Engineer: How does a small protein grip a site where aromatic rings, many on loops, sit among charged side chains and exposed backbone? It has to cover greasy surfaces without stranding polar groups. Here the target is EEF1A lysine methyltransferase 4 from Boreoeutheria, and the design is a 63-residue minibinder.

Target: MASPRTPVSPPELPEKNFQYRQVQYWDQRYKDAADSGPYEWFGDFASFRALLEPELCPEDRILVLGCGNSALSYELFLGGFPNVTSVDYSPVVVAAMQVRYAHVPSLRWETMDVRALDFPSGSFDVVLEKGTLDAMLAGEPDPWNVSSEGVHTVDQVLSEVSRLLVPGGRFISMTSAGPHFRIRHYAQSRYDWSLRHTTYSSGFHFHFYIMHKGRALSVSQLALGAQILSSPSPPASPCFLQDSDNEDFLSAIQL

Starting binder: MTEEELQQLKDWGSYHFFIYRMKHGPKPNETRVFRVSTESGEPYIARVSFIDGELTIKIRKAR

Predicted complex (target, then binder):
């Protein structure tokens, strides 16, 4: 019998296999962490509160993508932003969060695939994600060279986010992915949003992206976005291919 | 290398480190080494240490 690692029979479709493995993986992680309490990827609410709260109004309809067992939705409620709907792909974690926060009926929890969100267009004023796109791209070994599958997966999510946001609404993304890796995904004119970037610290240096629906991207951002459509060239030849001594060249450069 | 290039390399090191933690589960103290590159593809090594709540990233040229 042929080894499973040699023939990839007509795929059970990589998307289907990836989706099922990711669900099972995160279900198991949440079961394993059940007694440990919430886990916060890329910091807790206190870490980015000063960046986030100015973007919110108390009446905003807020959607949290890939909520996990994070306390973010509850911290938003405590902070005066009660209208929060939270979704996750893991039915295990959604059930756990429904029980944990049953005493806060304004918080809604639903099992959904963020690539195909079952809400009417224009249902939200703010969409938040923290680490969800990173988890979806975790199989990608090279952030300069995301596979067509990875690009498509992110595009499905961002298309749904754009569809769900009202004009003037905001998509806010918190991640470890720096702008050279992430802006090219966000900076697509079809999403109909502008893009801003800053950073925050929570023991680590993390990135905070704000997309404002109904505003324009800059020319330089669109140029970065255009790179997602083509494979980058192989890395340039090493700079020491010059016949001259590279040490002399480097000495002349003011570093 | 410019400050921008150094930041690119540290950002990649941080990215690899967090992906590693997502895949394998976070530990309170760990150090990992990753191959990273600038956008031009020039290779470097990132040593990423998370010790006692503090992240340190050291960059050196790959050999």
């Amino acid at each position: 019998m042929a080894s499973p690692r040699t023939p990839v029979s007509p795929p059970e479709l990589p998307e289907k296999n990836f989706q099922y493995r990711q669900v099972q993986y995160w279900d198991q992680r949440y079961k394993d962490a059940a007694d440990s309490g919430p886990y916060e990827w890329f910091g807790d609410f206190a870490s980015f509160r000063a960046l986030l709260e100015p973007e919110l109004c108390p009446e905003d309809r807020i959607l949290v993508l890939g909520c996990g067992n994070s306390a973010l939705s509850y911290e938003l409620f405590l902070g005066g932003f009660p209208n929060v709907t939270s979704v996750d792909y893991s039915p295990v974690v959604v059930a756990a969060m429904q029980v944990r926060y049953a005493h806060v009926p304004s918080l809604r929890w639903e099992t959904m695939d963020v690539r195909a969100l079952d809400f009417p267009s224009g249902s939200f004023d703010v969409v938040l994600e923290k680490g969800t796109l990173d988890a979806m791209l975790a199989g990608e070994p090279d952030p300069w060279n995301v596979s067509s599958e990875g690009v498509h997966t992110v595009d499905q999510v961002l298309s749904e986010v754009s569809r769900l946001l009202v004009p003037g609404g905001r998509f806010i993304s918190m991640t470890s992915a720096g702008p050279h890796f992430r802006i090219r995904h966000y900076a697509q004119s079809r999403y109909d949003w502008s893009l801003r970037h800053t950073t925050y610290s929570s023991g680590f240096h993390f990135h905070f992206y704000i997309m404002h629906k109904g505003r324009a991207l800059s020319v330089s951002q669109l140029a970065l976005g255009a790179q997602i459509l083509s494979s980058p060239s192989p890395p340039a030849s090493p700079c020491f291919l010059q016949d001259s001594d590279n040490e002399d060249f480097l000495s002349a450069i003011q570093l | 290398m410019t400050e921008e290039e150094l930041q690119q390399l540290k950002d990649w090191g941080s990215y690899h480190f967090f992906i590693y933690r997502m895949k394998h589960g976070p530990k309170p103290n760990e150090t990992r080494v990753f191959r990273v590159s600038t956008e031009s593809g020039e290779p470097y090594i990132a040593r990423v240490s998370f010790i006692d709540g503090e992240l340190t990233i050291k960059i050196r040229k790959a050999r």

Analyst: The binder starts with its first helix lying across the site, supported by loops and strands. Every structure and binding outcome we discuss is a computed prediction, not a measurement.

Engineer: Take lysine in place of Trp12, isoleucine in place of Phe17, aspartate in place of Glu42 and lysine in place of Leu55. What happens?

Analyst: Trp12, on the helix, rests against target Asp142, Pro143, Trp144 and Phe181, and Leu55, on the third strand, meets target Phe204. The other two have no steady partner. This variant is predicted to bind worse than the start, which remains the running best. Lys12 keeps only target Trp144 and Phe181, while Lys55 stays on target Phe204 and hydrogen-bonds to nearby backbone. Charges may be costly on these greasy patches, though no swap is isolated.

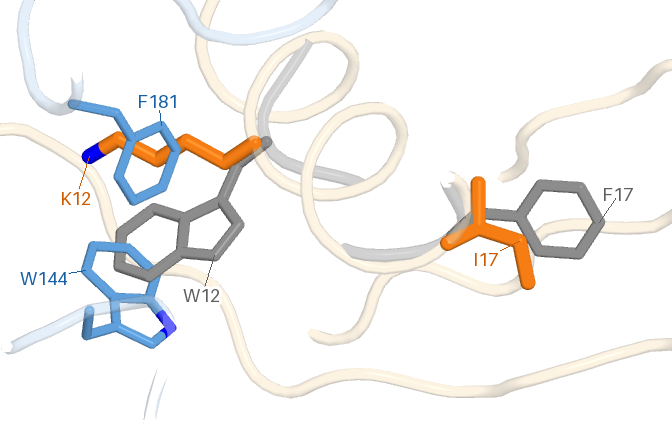
Lysine in place of Trp12 and isoleucine in place of Phe17, with the old binder laid onto the new pose, old side chains gray, new ones orange, and target Trp144 and Phe181 blue. In every panel, a dashed line is a polar contact in that particular model; a bond that most other predictions lack is treated as absent in the text.

Engineer: What about leucine in place of His16, asparagine in place of Phe18, alanine in place of Ile19 and lysine in place of Glu39?

Analyst: On the helix, His16 grazes target Pro141, Phe18 contacts target Phe42, Ser176, Phe204 and Phe206, and Ile19 meets target Asp134 and Ala138. Glu39, in a loop, touches target Trp144 and forms a salt bridge with target Arg184. Predicted affinity increases, making this the running best. Leu16 settles on target Pro141, and Asn18 keeps target Phe42 while hydrogen-bonding to target Ser176. Ala19 and Lys39 retain target Ala138 and Trp144, respectively. Smaller side chains may let the helix reseat, but the credit belongs to the set.

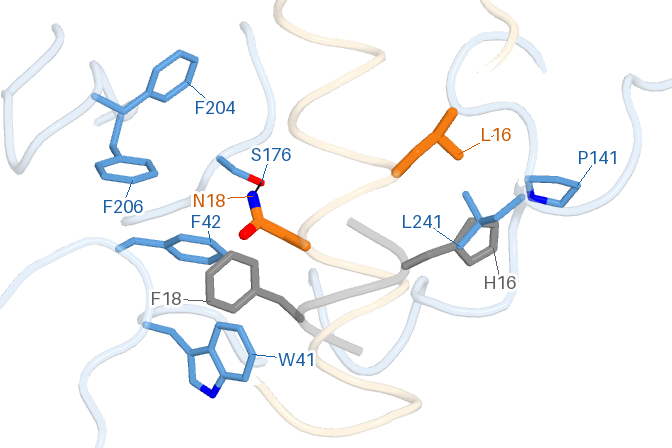
Asparagine in place of Phe18 and leucine in place of His16, with target Phe42, Pro141, Ser176 and Phe204.

Engineer: And leucine in place of Ser14, arginine in place of Tyr20, glutamate in place of Lys23 and serine in place of Leu55?

Analyst: Ser14 brushes target Ser176 and Phe204, binder Tyr20 has no lasting contact, and Leu55 leans on target Phe204. Lys23 touches target Ala138 and makes a backbone hydrogen bond to target Tyr25. The variant underperforms the running best in silico. Leu14 packs more closely, Arg20 reaches target Leu241 and Ser55 bonds to the backbone of target Gly203, but Glu23 loses target Ala138. That loss, or less hydrocarbon at binder position 55, may outweigh the gains.

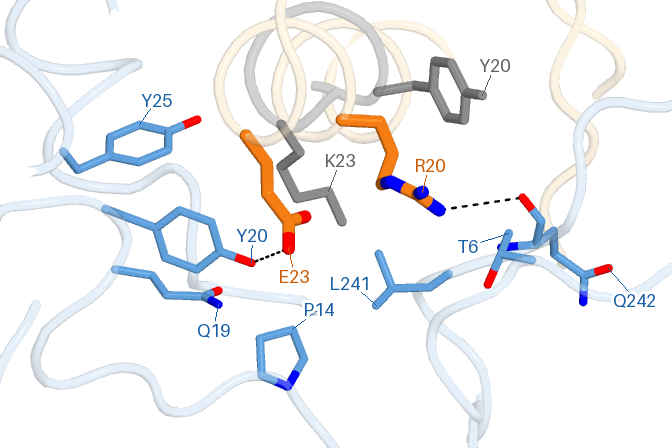
Glutamate in place of Lys23 and arginine in place of binder Tyr20, with target Tyr25 and Leu241.

Engineer: Suppose we have leucine in place of Tyr15, methionine in place of Arg32, arginine in place of Ser37 and phenylalanine in place of Leu55.

Analyst: Tyr15, on the helix, touches target Pro143 and bonds to the backbone of target Leu137 and Glu140. On the first strand, Arg32 pairs with target Asp245 and Ser37 skims target Trp144. Leu55 meets target Phe204. Predicted affinity is about unchanged, so the running best stays. Leu15 contacts target Pro143, Ala177 and Phe181, and Phe55 keeps target Phe204. Met32 gives up the salt bridge, while Arg37 forms one with target Asp142. Gains and losses may cancel.

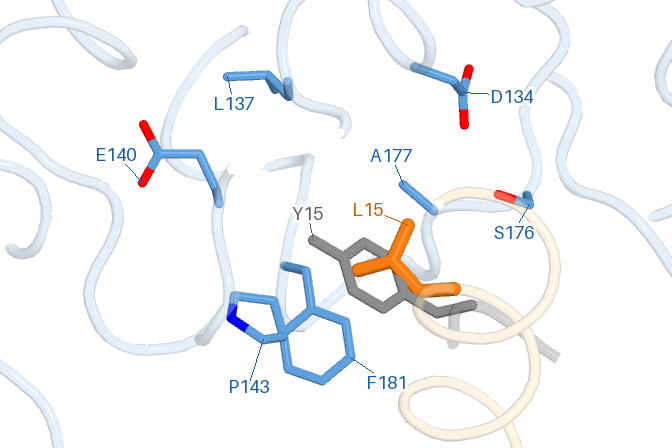
Leucine in place of Tyr15, with target Leu137, Glu140, Pro143, Ala177 and Phe181.

Engineer: What does glutamine in place of Arg35 do?

Analyst: Arg35, on the first strand, only grazes target Ala252 and Ile253. The swap is predicted to be harmless but is not kept. Glutamine brushes target Ala236, Ser237 and Cys239, apparently trading one marginal contact for another.

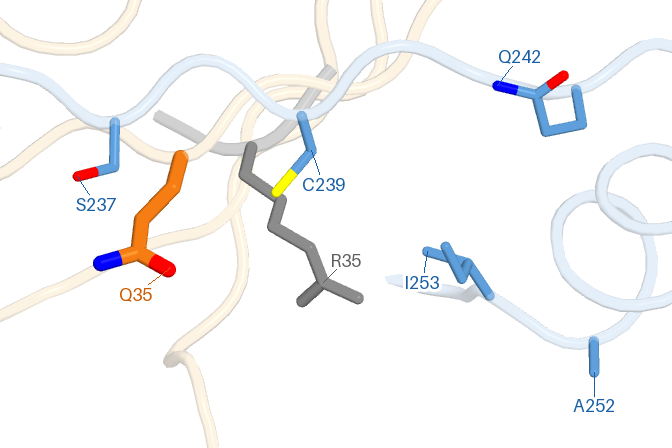
Glutamine in place of Arg35, with target Ser237, Cys239, Ala252 and Ile253.

Engineer: Consider tyrosine in place of Gln8, isoleucine in place of Met22, phenylalanine in place of Lys23 and tyrosine in place of Arg63.

Analyst: On the helix, Gln8 meets target Trp144 and His180, Met22 nestles among target Trp41, Phe42, Gly131, Asp134 and Ala135, and Lys23 holds target Tyr25 and Ala138. Terminal Arg63 has no steady partner. This variant is strongly disfavored by the calculation and is dropped. It has no reliable placement, so its contacts cannot be read. Branched isoleucine may fit poorly where flexible methionine sat, but the other swaps could also be responsible.

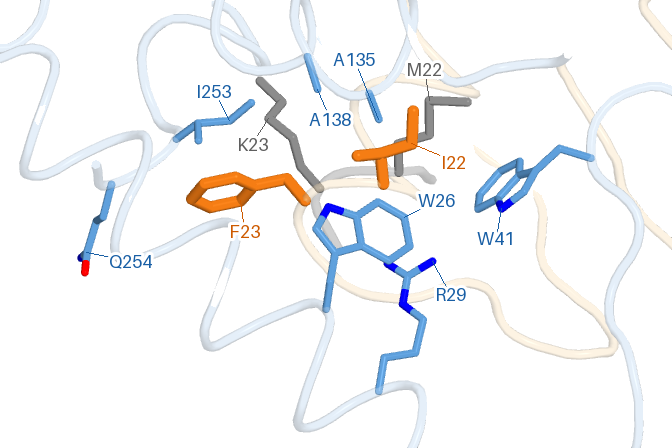
Isoleucine in place of Met22 and phenylalanine in place of Lys23, with target Trp41, Ala135 and Ala138.

Engineer: How about methionine in place of Ala62?

Analyst: Ala62 lies in the binder's tail without a stable target contact. The variant is predicted to bind about as well as the running best, which stands. Methionine finds no partner either, which probably explains the indifference.

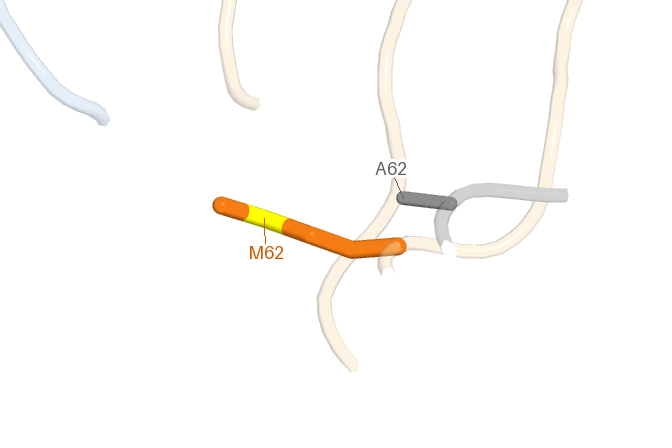
Methionine in place of Ala62, with no target residue close enough to draw.

Engineer: And threonine in place of Arg35?

Analyst: Again the arginine has only glancing contact with target Ala252 and Ile253. Predicted affinity hardly moves, and arginine stays. Threonine skims target Cys239 and Ile253, suggesting this position contributes little here.

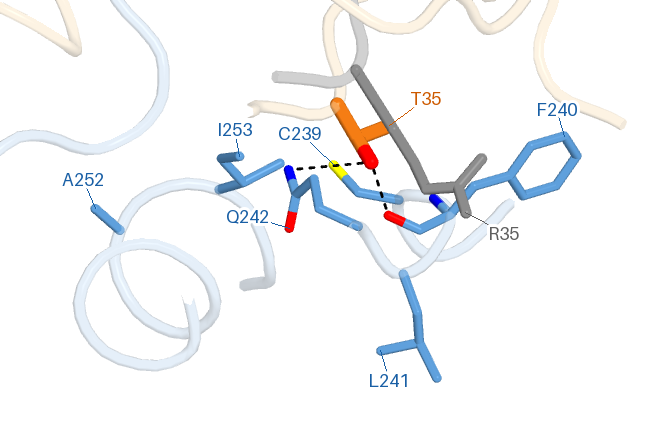
Threonine in place of Arg35, with target Cys239, Ala252 and Ile253.

Engineer: What follows from lysine in place of Tyr20, leucine in place of Met22, valine in place of Pro26 and leucine in place of Arg35?

Analyst: Binder Tyr20 and Arg35 make little contact. Met22 fills the pocket by target Trp41 and Phe42, and Pro26, in the loop after the helix, lies against target Tyr39 and Trp41. The variant is predicted to bind far worse and is discarded. No trustworthy bound arrangement emerges. Disturbing both neighbors of target Trp41 is a plausible cause, though the swaps cannot be separated.

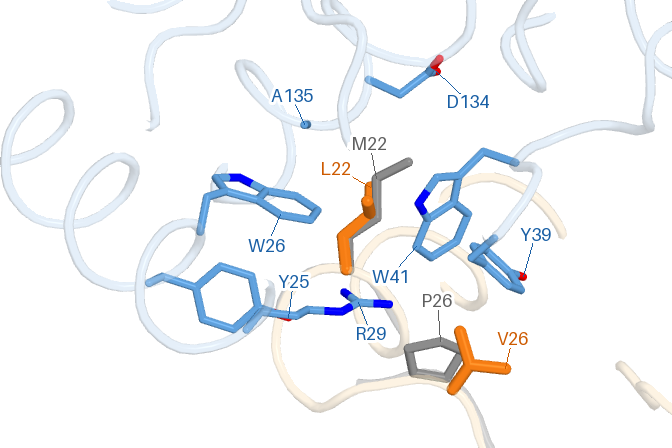
Leucine in place of Met22 and valine in place of Pro26, with target Tyr39, Trp41, Asp134 and Ala135.

Engineer: What about glutamate in place of Arg47?

Analyst: Arg47, on the second strand, rests on target Phe249. The charge reversal is predicted to be harmless, leaving the running best as it is. Glutamate loses that contact, which therefore seems dispensable.

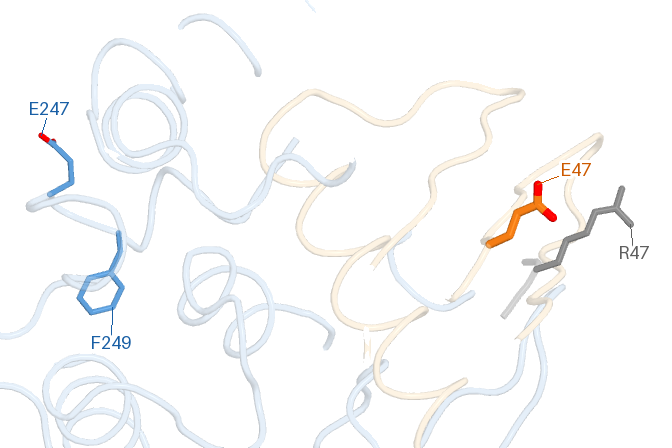
Glutamate in place of Arg47, with target Glu247 and Phe249.

Engineer: And proline in place of Leu55?

Analyst: Leu55 sits against target Phe204. This variant outperforms in silico and becomes the running best. Proline keeps that partner as the binder shifts. Gln8 gains a hydrogen bond to target His180 and Tyr15 reaches target Ala177 and Phe181, while Asp11 leaves target His180 and Trp12 leaves target Asp142. The compact, rigid ring may preserve nonpolar contact while letting the helix sit more comfortably.

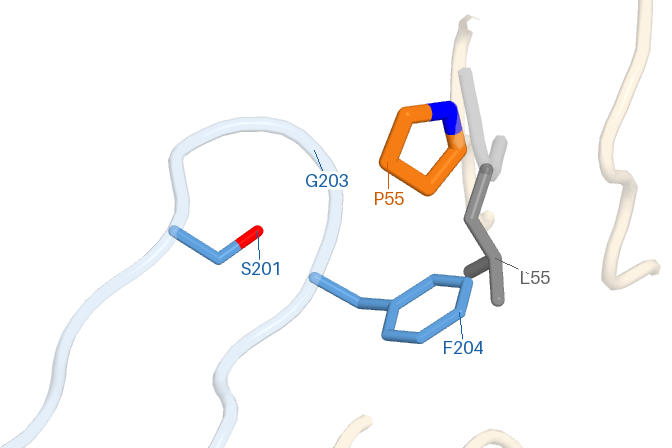
Proline in place of Leu55, with target Ser201, Gly203 and Phe204.

Engineer: What does aspartate in place of Asn29 do?

Analyst: Asn29 is a loop residue with no persistent target contact. Predicted affinity decreases, so asparagine stays. Aspartate has no partner either, but the binder moves and Gln8 loses its hydrogen bond to target His180. The local contacts do not explain why.

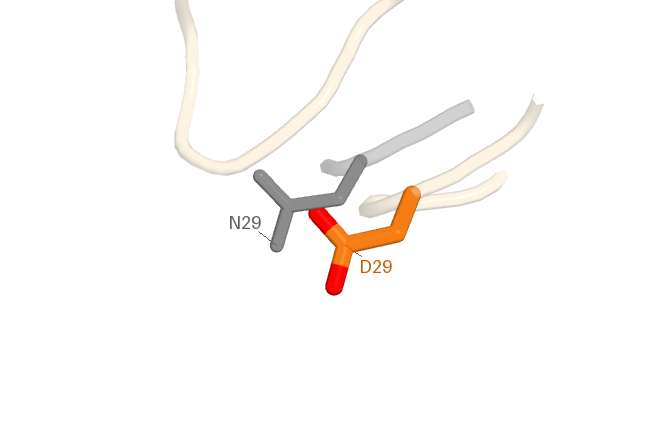
Aspartate in place of Asn29, with no target residue near enough to show.

Engineer: Take valine in place of Tyr15, glutamine in place of Met22, asparagine in place of Ser37 and threonine in place of Ile45.

Analyst: Tyr15 now covers target Pro143, Ser176, Ala177 and Phe181. Met22 occupies its pocket and makes a backbone hydrogen bond to target Tyr25. Ser37 and Ile45, on the strands, lack steady partners. Predicted affinity decreases sharply, and the running best stands. The binder cannot be placed with confidence. Polar glutamine may suit the pocket poorly, and valine may be too short to replace tyrosine, but neither is tested alone.

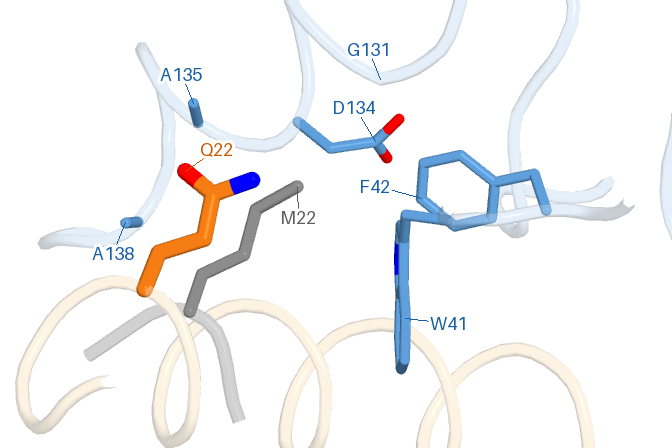
Glutamine in place of Met22, with target Trp41, Phe42, Gly131, Asp134 and Ala135.

Engineer: How does valine in place of Thr56 fare?

Analyst: Thr56, on the third strand, lightly touches target Gly203 and Phe204. The swap is predicted to be harmful and is left behind. Valine makes no steady contact, although binder Gly25 gains target Tyr25 and binder Phe50 gains target Phe204. The contacts offer no clear explanation.

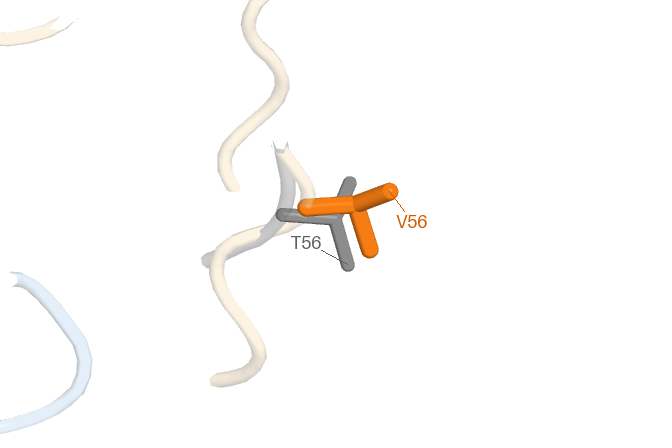
Valine in place of Thr56, with the old binder laid onto the new pose and no target residue close enough to draw.

Engineer: And alanine in place of Pro26?

Analyst: Pro26 now contacts target Arg29, Tyr39 and Trp41. Alanine is disfavored by the calculation, so proline remains. Ala26 keeps only target Tyr39, while binder Ser14 and Tyr15 lose target Phe204 and Phe181, respectively. Proline probably supplies both a surface for the aromatic rings and a restraint on the loop.

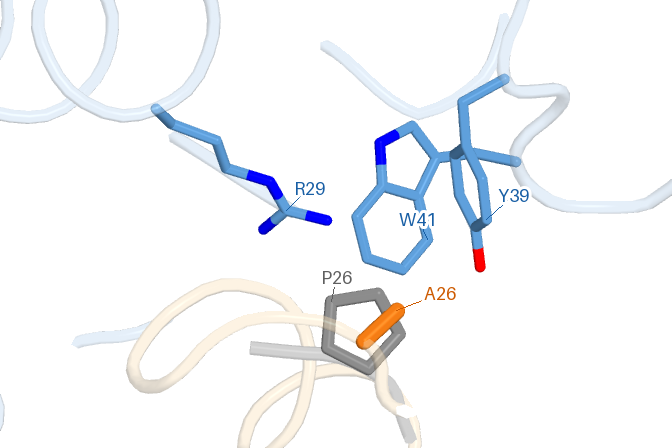
Alanine in place of Pro26, with target Arg29, Tyr39 and Trp41.

Engineer: What about methionine in place of Trp12?

Analyst: Trp12 now lies against target Trp144 and Phe181. The variant is predicted to bind better and becomes the running best. Met12 keeps both and adds target Pro143. Binder Ser37 and Lys39 engage target Trp144, and Phe50 replaces Ile57 on target Phe204, though hydrogen bonds to target His180 and His205 disappear. A slimmer, flexible side chain may fit this patch more closely, without the charge that lysine brings.

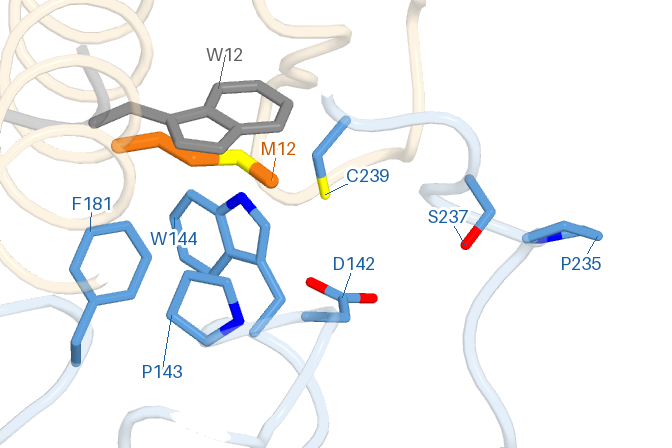
Methionine in place of Trp12, with target Pro143, Trp144 and Phe181.

Engineer: Which design comes out best overall?

Analyst: That one, and it is predicted to bind far better than the start. It carries Met12, Leu16, Asn18, Ala19, Lys39 and Pro55.

Final binder: MTEEELQQLKDMGSYLFNAYRMKHGPKPNETRVFRVSTKSGEPYIARVSFIDGEPTIKIRKAR

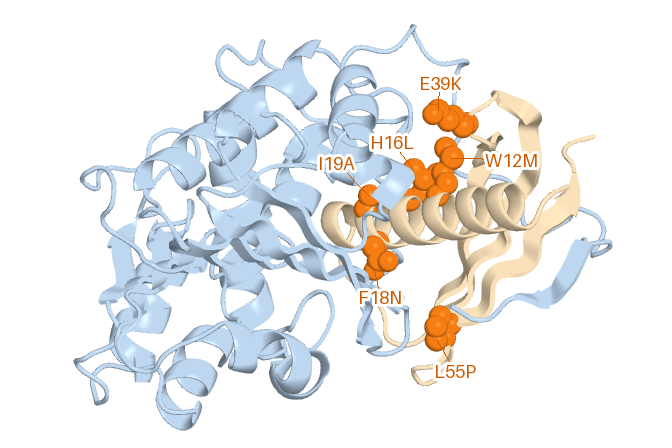
The whole final complex, with the target pale blue, the binder pale orange and side chains that differ from the start as orange spheres.

Engineer: So what does this target want from a binder?

Analyst: The predictions favor nonpolar side chains of modest size against its aromatic patches. Single swaps support binder Met12 against target Pro143, Trp144 and Phe181, binder Pro26 against target Tyr39 and Trp41, and binder Pro55 against target Phe204. They also favor keeping binder Met22 in the pocket by target Trp41 and Phe42, since every variant replacing it is predicted to bind far worse, although each carries other swaps. Along the binder's helix, Tyr15 and Lys23 add packing, while polar Asn18 and small Ala19 are favored only as part of a group.

The calculations argue against alanine at binder position 26, aspartate at 29 and valine at 56, and less certainly against lysine at 12, polar residues at 55 or replacing Lys23. Binder positions 35, 47 and 62 tolerate the single swaps tried, but little contact does not guarantee that a swap is predicted to be harmless.